The target was protein RKD1-like from Pentapetalae, a large group of flowering plants, and the sequence used may represent a single domain. Its binding site was largely helical, with hydrophobic side chains set among charged and polar ones. The binder was a nanobody (VHH) of 115 residues, numbered here sequentially along the chain. All structures and outcomes were computed rather than measured, with each design judged by its predicted interface.

Target sequence: MGYINCGMQRERTRNLTLKEIENYFHLPIEKAAKKMEFSATVVKKICRKYGLSRWPHRKIQSMEKKISNWVESLSSNDPKERARAKKEIENLQREIAKFGEGSSKLGDD

Starting nanobody: QVQLQESGGGLVQAGGSLRLSCAASGSTFSGNPVTWYRQAPGKQREWVATMTRFGRISYASSVEGRFTLSRDNAKNTVYLQMNSLKPEDTAVYYCNLLQGLNEYWGQGTQVTVSS

Backbone model:
């Protein structure tokens, strides 16, 4: 094994990217880090580098619930309601994707 | 070009089971909401079940407890396991993928439940 070094990511052959991390934003950070085979400290450091100061688990869960609710409206008889549902779903998906952009105005509200 | 293909429909007696599949090409289910709808002759299309990007699943009350939605990302396929089928479940079942504002539909698969 040789040696252990705090923050030793050099032994991995890949860079952990925010795009990879975002696939796990729906999990608590300790669980997400375990699945990615990194420490939570490394994951947090990468997130802070890209401007994400808070792990977004609960916010993403809330937005995913809203998407599920709007999907029911895609079968509405009213074309205006269907169109509104599509726009709301797209906006929520876009909000979720902002966690991967590295520059964020996302609050806790 | 996104294409969806449903399969697994058929004729089944009440109380029976079927498993529907929807295979995608040109896009992936893992990044987008996927929804099953159904439509009986002369009736409005009815929402059945939805899975969102991170696997949150919702069911219509008429099917909850009897139907199970799942996804196999390696095969880029979603499944609708339908148990305890009733004659009122008779319909054409459609798979829908919503990618941005674009909806993609399969051609549908017929499910017929006889009494």
């Amino acid at each position: 094994m040789g040696y252990i070094n705090c923050g030793m990511q050099r032994e991995r052959t890949r860079n952990l990217t925010l795009k990879e991390i975002e696939n796990y934003f729906h999990l608590p950070i300790e669980k997400a880090a375990k699945k990615m085979e990194f420490s939570a400290t490394v994951v947090k450091k990468i997130c802070r580098k890209y401007g994400l100061s808070r792990w977004p688990h609960r916010k993403i869960q809330s937005m995913e619930k809203k998407i599920s609710n709007w999907v029911e409206s895609l079968s509405s008889n009213d074309p205006k309601e269907r169109a509104r549902a599509k726009k709301e779903i797209e906006n929520l998906q876009r909000e979720i994707a902002k966690f991967g952009e590295g520059s964020s105005k996302l609050g806790d509200d | 070009q996104v294409q969806l293909q449903e399969s697994g429909g058929g004729l089944v007696q009440a109380g029976g089971s079927l498993r529907l599949s929807c295979a995608a090409s040109g896009s992936t289910f893992s990044g987008n909401p996927v929804t099953w709808y159904r439509q009986a002759p002369g009736k409005q299309r009815e929402w059945v079940a939805t899975m969102t990007r991170f696997g949150r699943i919702s069911y219509a009350s008429s099917v909850e407890g009897r139907f199970t939605l799942s996804r196999d990302n390696a095969k880029n396929t979603v499944y609708l396991q339908m148990n305890s089928l009733k004659p009122e479940d008779t319909a054409v079942y459609y798979c829908n993928l919503l990618q941005g504002l674009n909806e993609y539909w399969g051609q549908g698969t017929q499910v017929t439940v006889s009494s």

At the outset, the nanobody's CDR2 lay against the target's His26 and the helix carrying Glu64, while CDR3 reached the target's Lys86, Ile89 and Glu90. Every mutation below was made in the nanobody, and the contact partners named belong to the target.

## Variant 1: F54V and R56K

In CDR2, Phe54 rested against His26, Ile60, Glu64 and Ile96, and Arg56 against Glu64 and Lys65. With F54V and R56K, the modelled interface deteriorated. No reliable pose emerged. Losing the aromatic ring was a plausible cause, although the mutations were not separated.

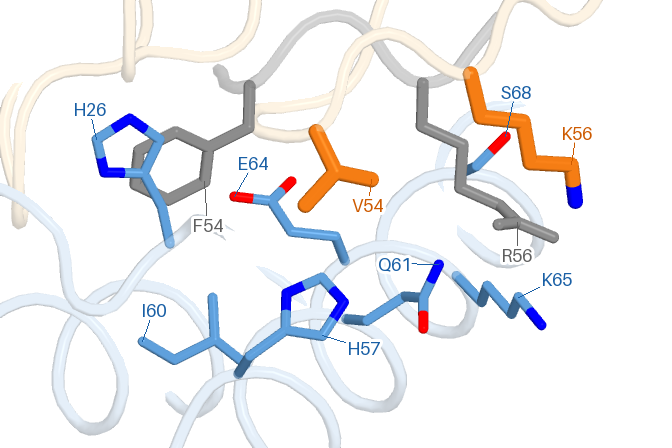
F54V and R56K near the target's His26, Ile60, Glu64 and Lys65, with old side chains in gray, new ones in orange and target residues in blue. The close-ups each come from a single predicted structure, whose polar contacts are dashed; a bond that most other predictions lack is treated as absent in the text.

## Variant 2: R56D

R56D alone reversed the charge beside Glu64 and Lys65. It came out behind the starting design in the prediction, and the nanobody could not be placed with confidence. A short, acidic side chain probably lost arginine's packing and was repelled by Glu64.

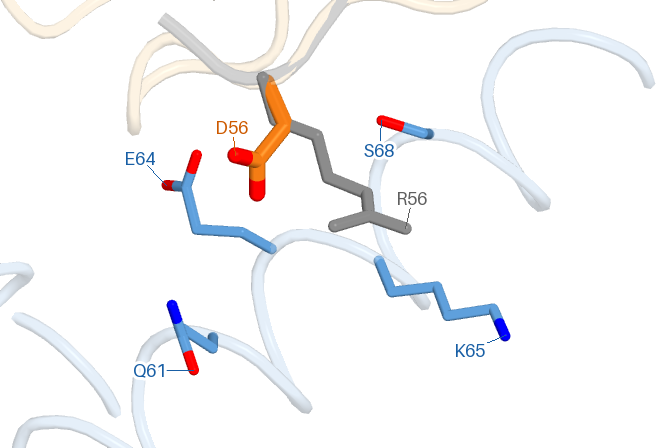
R56D laid onto the earlier pose, near the target's Glu64 and Lys65.

## Variant 3: T35R

Thr35 in CDR1 only grazed Val71. Under T35R the modelled interface deteriorated, leaving the pose uncertain. A long, charged residue presumably fitted poorly against this hydrophobic patch.

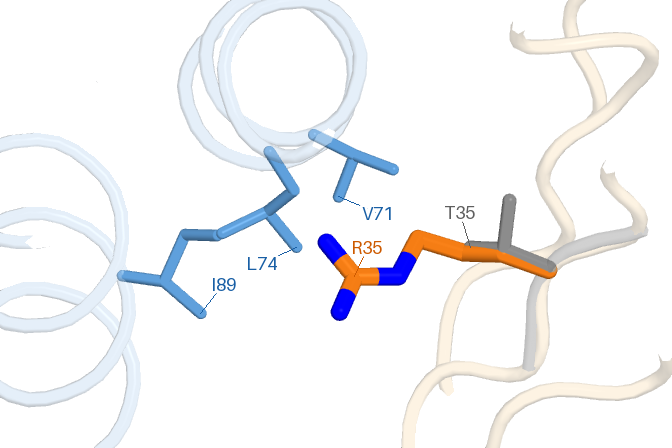
T35R laid onto the earlier pose, near the target's Val71, Leu74 and Ile89.

## Variant 4: F54Y

F54Y added a hydroxyl to the ring lying among His26, Ile60, Glu64 and Ile96. The modelled interface improved, making this the best design so far. Tyr54 kept those partners, extended its packing to Glu22, Asn23 and Phe25, and hydrogen-bonded to the Glu22 backbone. Tyrosine apparently preserved the aromatic fit while engaging the pocket's polar edge.

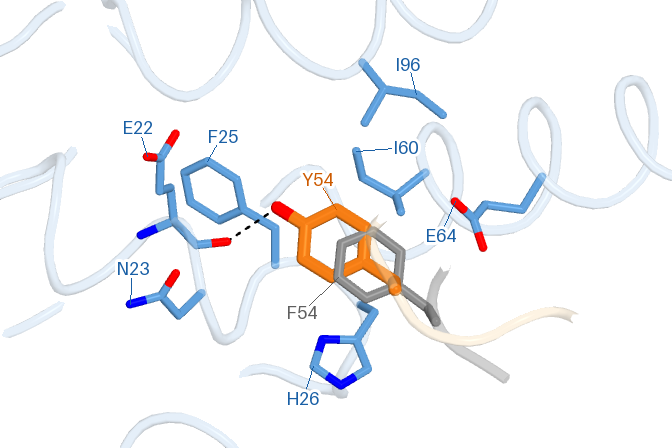
F54Y among the target's Glu22, Phe25, His26, Ile60, Glu64 and Ile96.

## Variant 5: T28D and T35V

T28D and T35V altered CDR1 threonines that had no lasting target contact in the Tyr54 design. The variant came out far ahead in the prediction, and both mutations were kept. Val35 packed against Val71, whereas Asp28 made no stable contact. Exchanging a hydroxyl for a methyl beside a hydrophobic residue was the likelier explanation, though neither mutation was tested alone.

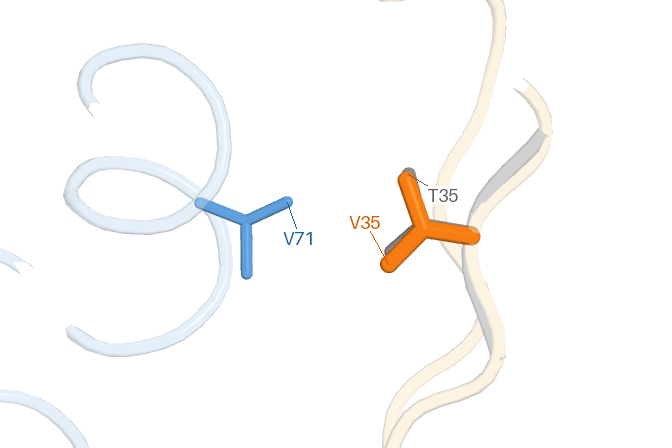
T35V beside the target's Val71, with the old binder laid onto the new pose.

## Variant 6: T50I

T50I enlarged a CDR2 residue that leaned on Val71. The modelled interface deteriorated sharply. Ile50 touched Ser68 as well as Val71, so lost contacts did not explain the result; the extra bulk may have crowded the helix.

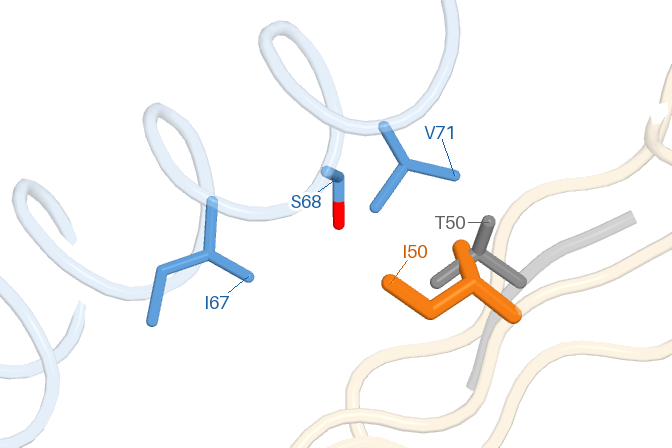
T50I beside the target's Ile67, Ser68 and Val71.

## Variant 7: T50Y and R53W

T50Y put an aromatic ring at the same Val71 contact, and R53W replaced a CDR2 arginine that formed a salt bridge with Glu22. The pair fell far behind in the prediction and yielded no dependable pose. Crowding, loss of the charge pair or both could have been responsible.

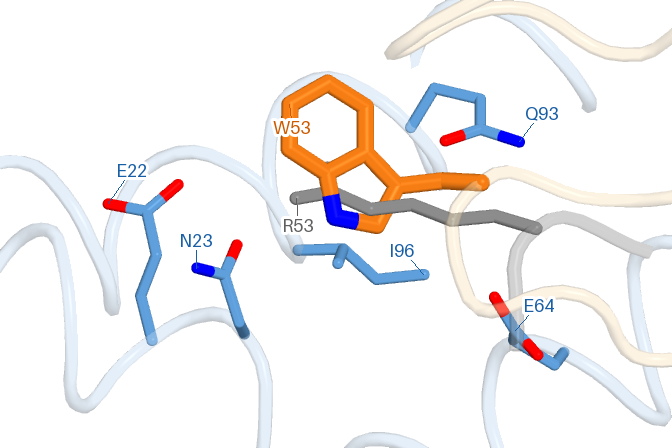
R53W near the target's Glu22, Asn23 and Glu64.

## Variant 8: G31I, P33L, G55R and R56Y

G31I and P33L changed CDR1, where Gly31 had no persistent partner and Pro33 rested on Gln93. G55R and R56Y changed CDR2, where Gly55 brushed Glu64 and Arg56 packed on Glu64 and Lys65, close to the lysine's like charge. This combination came out ahead in the prediction and became the best design so far.

Leu33 settled against Ile67, Val71 and Ile89, Arg55 reached His26, and Tyr56 covered Glu64, Lys65 and Ser68. Ile31 found no regular partner. Better hydrophobic packing and relief of charge repulsion may have outweighed the loss of Thr50's packing on Val71 and of Tyr54's bond to the Glu22 backbone, but no single mutation could be credited.

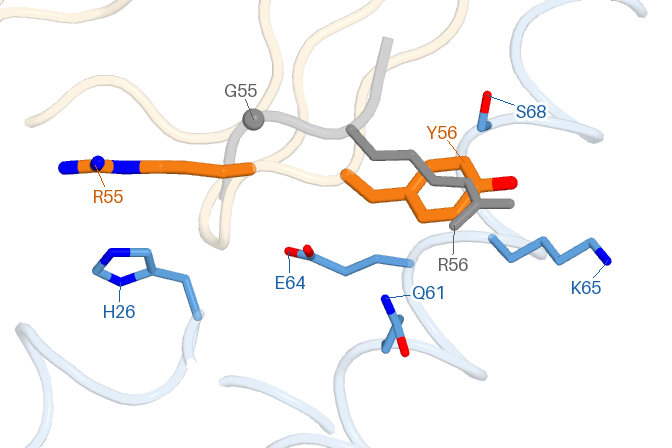
R56Y and G55R near the target's His26, Glu64, Lys65 and Ser68.

## Variant 9: L33I, V35T, R55N and Y56E

L33I and V35T altered the residues packed around Val71, while R55N and Y56E replaced those on His26 and on Glu64, Lys65 and Ser68. The modelled interface deteriorated. Ile33 lay against Gln93 instead, Thr35 lost hold of Val71, and Asn55 merely skimmed Glu64. Glu56 formed a salt bridge with Lys65, which seemingly could not compensate for the lost packing.

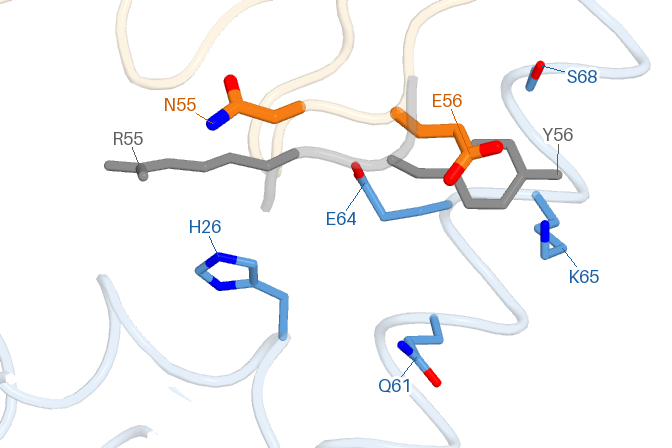
Y56E and R55N near the target's His26, Glu64 and Lys65.

## Variant 10: Y54R

In the best design so far, Tyr54 packed against Phe25, His26, Ile60, Glu64 and Ile96, with hydrogen bonds to Glu22 and, through the backbone, Glu64. Y54R came out far behind in the prediction. Arg54 retained only His26 and Ile96, and backbone bonds from Arg53 to Glu64 and from Leu98 to Gln93 disappeared. A flexible, charged chain apparently could not fill the pocket as the ring had.

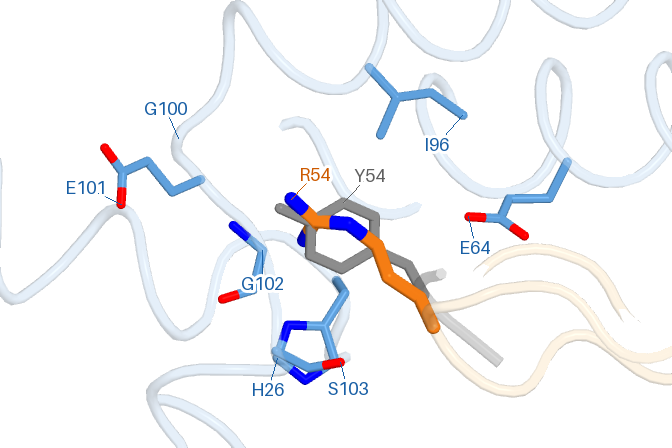
Y54R near the target's His26, Glu64 and Ile96.

## Variant 11: T50V

T50V substituted a residue of similar size for Thr50, by then only lightly touching Ser68 and Val71. The modelled interface was essentially unchanged, and the mutation was not kept. Val50 packed on both residues and the framework gained contacts, but Leu33 left Val71 and hydrogen bonds to Ser68 and Gln93 were lost. These changes may have cancelled out.

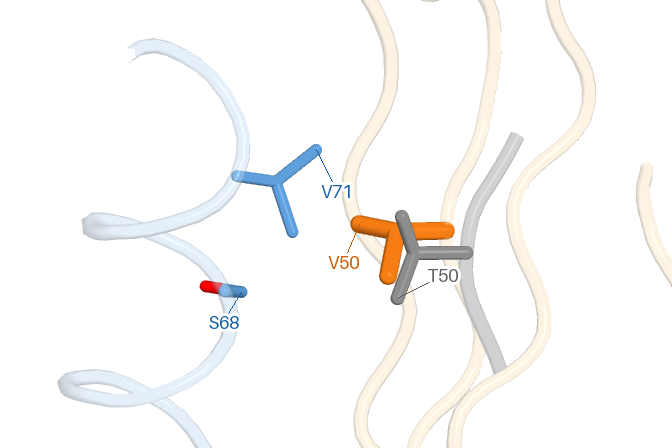
T50V beside the target's Ser68 and Val71.

## Variant 12: T52I and Y54R

T52I removed a CDR2 hydroxyl bonded to Glu64, and Y54R again replaced the ring in the His26 pocket. The modelled interface deteriorated markedly. In a shifted pose, Ile52 packed on Glu64 and Ile67, Arg54 held only His26, and CDR3 lost its backbone bonds to Gln93. Since Y54R alone had been very costly, the effect of T52I remained unclear.

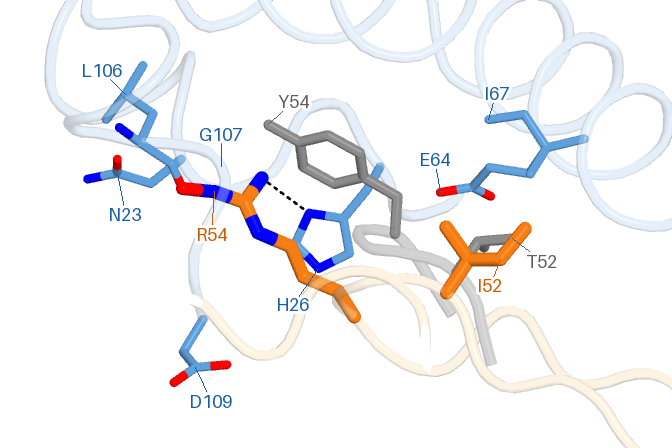
Y54R and T52I near the target's His26, Glu64 and Ile67.

## Variant 13: R53H and L101A

Arg53 paired with Glu22 and made a backbone hydrogen bond to Glu64, while Leu101 in CDR3 rested on Glu90. With R53H and L101A, the variant came out level in the prediction and was not adopted. His53 kept the backbone bond without the salt bridge, and Ala101 only brushed Lys86 and Glu90. Neither original side chain therefore seemed essential.

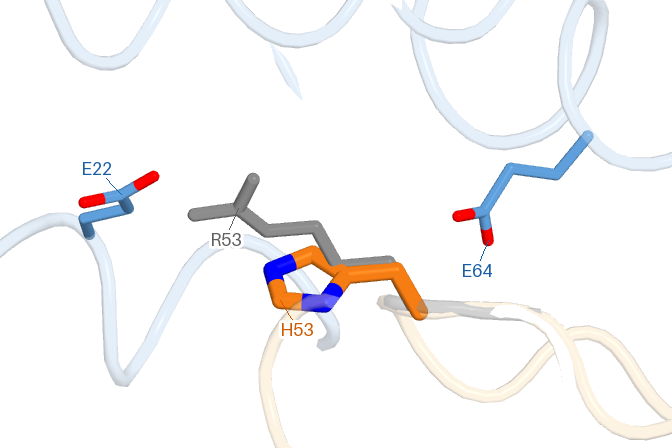
R53H beside the target's Glu22 and Glu64.

## Variant 14: R53H, Y54S, Y56E and S58L

R53H, Y54S, Y56E and S58L together replaced the CDR2 residues that paired with Glu22, filled the His26 pocket, covered Lys65 and bonded to Ser68. The variant finished far behind in the prediction, without a credible pose. As histidine had been tolerated before, removal of both tyrosines was the more probable cause, though Leu58 may have contributed.

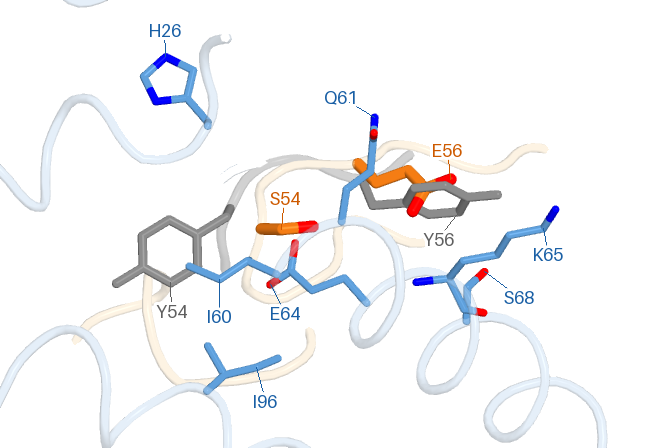
Y54S and Y56E laid onto the earlier pose, near the target's His26, Ile60, Glu64 and Lys65.

## Variant 15: Y54V and Y56N

Y54V and Y56N shrank the tyrosines that flanked Glu64, one by His26 and the other by Lys65. A large deterioration of the modelled interface followed. The nanobody moved, leaving Val54 on Ile96 alone and Asn56 scarcely reaching Ser68. The smaller side chains probably offered too little surface to hold CDR2 in place.

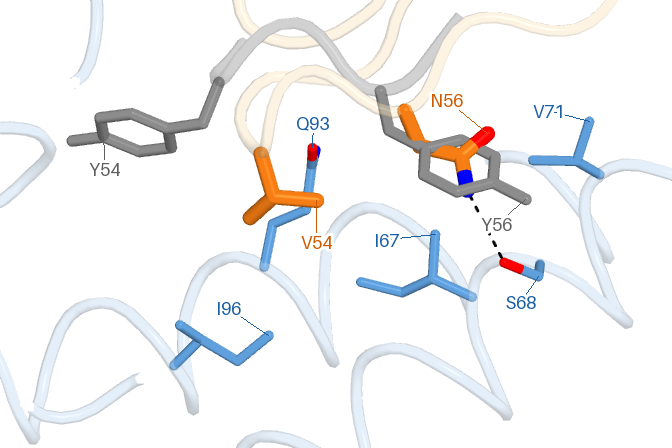
Y54V and Y56N near the target's Ser68 and Ile96, with the old binder laid onto the new pose.

## Variant 16: T50E, R53Y, Y54L and L98I

T50E placed a charge near Val71, R53Y replaced the partner of Glu22, Y54L changed the pocket residue, and L98I altered a CDR3 residue whose backbone bonded to Gln93. This set came out far behind in the prediction, and its pose was unresolved. The causes could not be separated, but the result matched those of every other variant lacking an aromatic residue at position 54.

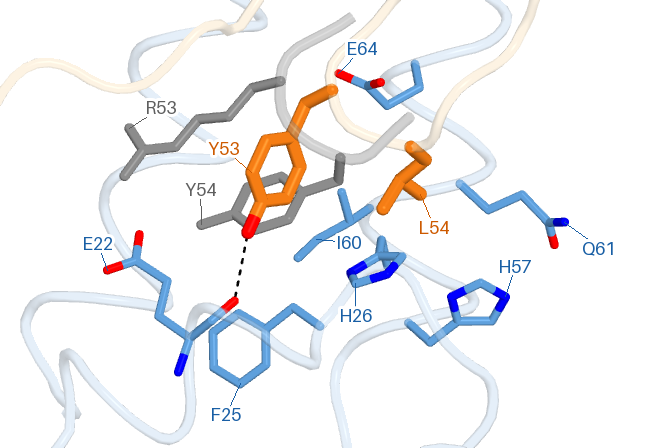
Y54L and R53Y near the target's Glu22, Phe25, His26 and Glu64.

## The best design and the needs of the site

Variant 8 was the best design overall, carrying T28D, G31I, P33L, T35V, F54Y, G55R and R56Y. Its interface was confidently modelled and came out far ahead of the starting one in the prediction.

Final nanobody: QVQLQESGGGLVQAGGSLRLSCAASGSDFSINLVVWYRQAPGKQREWVATMTRYRYISYASSVEGRFTLSRDNAKNTVYLQMNSLKPEDTAVYYCNLLQGLNEYWGQGTQVTVSS

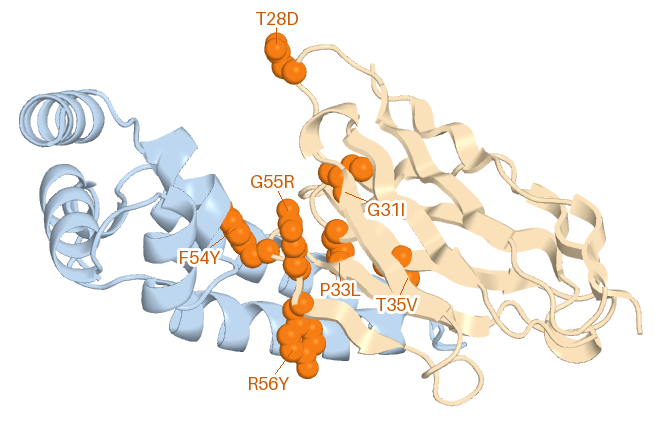
The final complex, with the target in pale blue, the binder in pale orange and side chains that differ from the start as orange spheres.

The predictions most clearly favored an aromatic residue at binder position 54, preferably tyrosine, in the target pocket lined by Phe25, His26, Ile60, Glu64 and Ile96. With less certainty, because the mutations came in groups, they favored the binder's Leu33 and Val35 on the hydrophobic patch around the target's Val71, Tyr56 along the target's Glu64, Lys65 and Ser68, and Arg55 against the target's His26. Hydrogen bonds to the target's Glu64, Ser68 and Gln93 and a salt bridge from the binder's Glu103 to the target's Lys86 completed the interface, while binder positions 53 and 101 appeared more tolerant.

On the binder, the predictions argued against non-aromatic residues at position 54, acidic ones at 56, arginine at 35, and anything larger than threonine or valine at 50.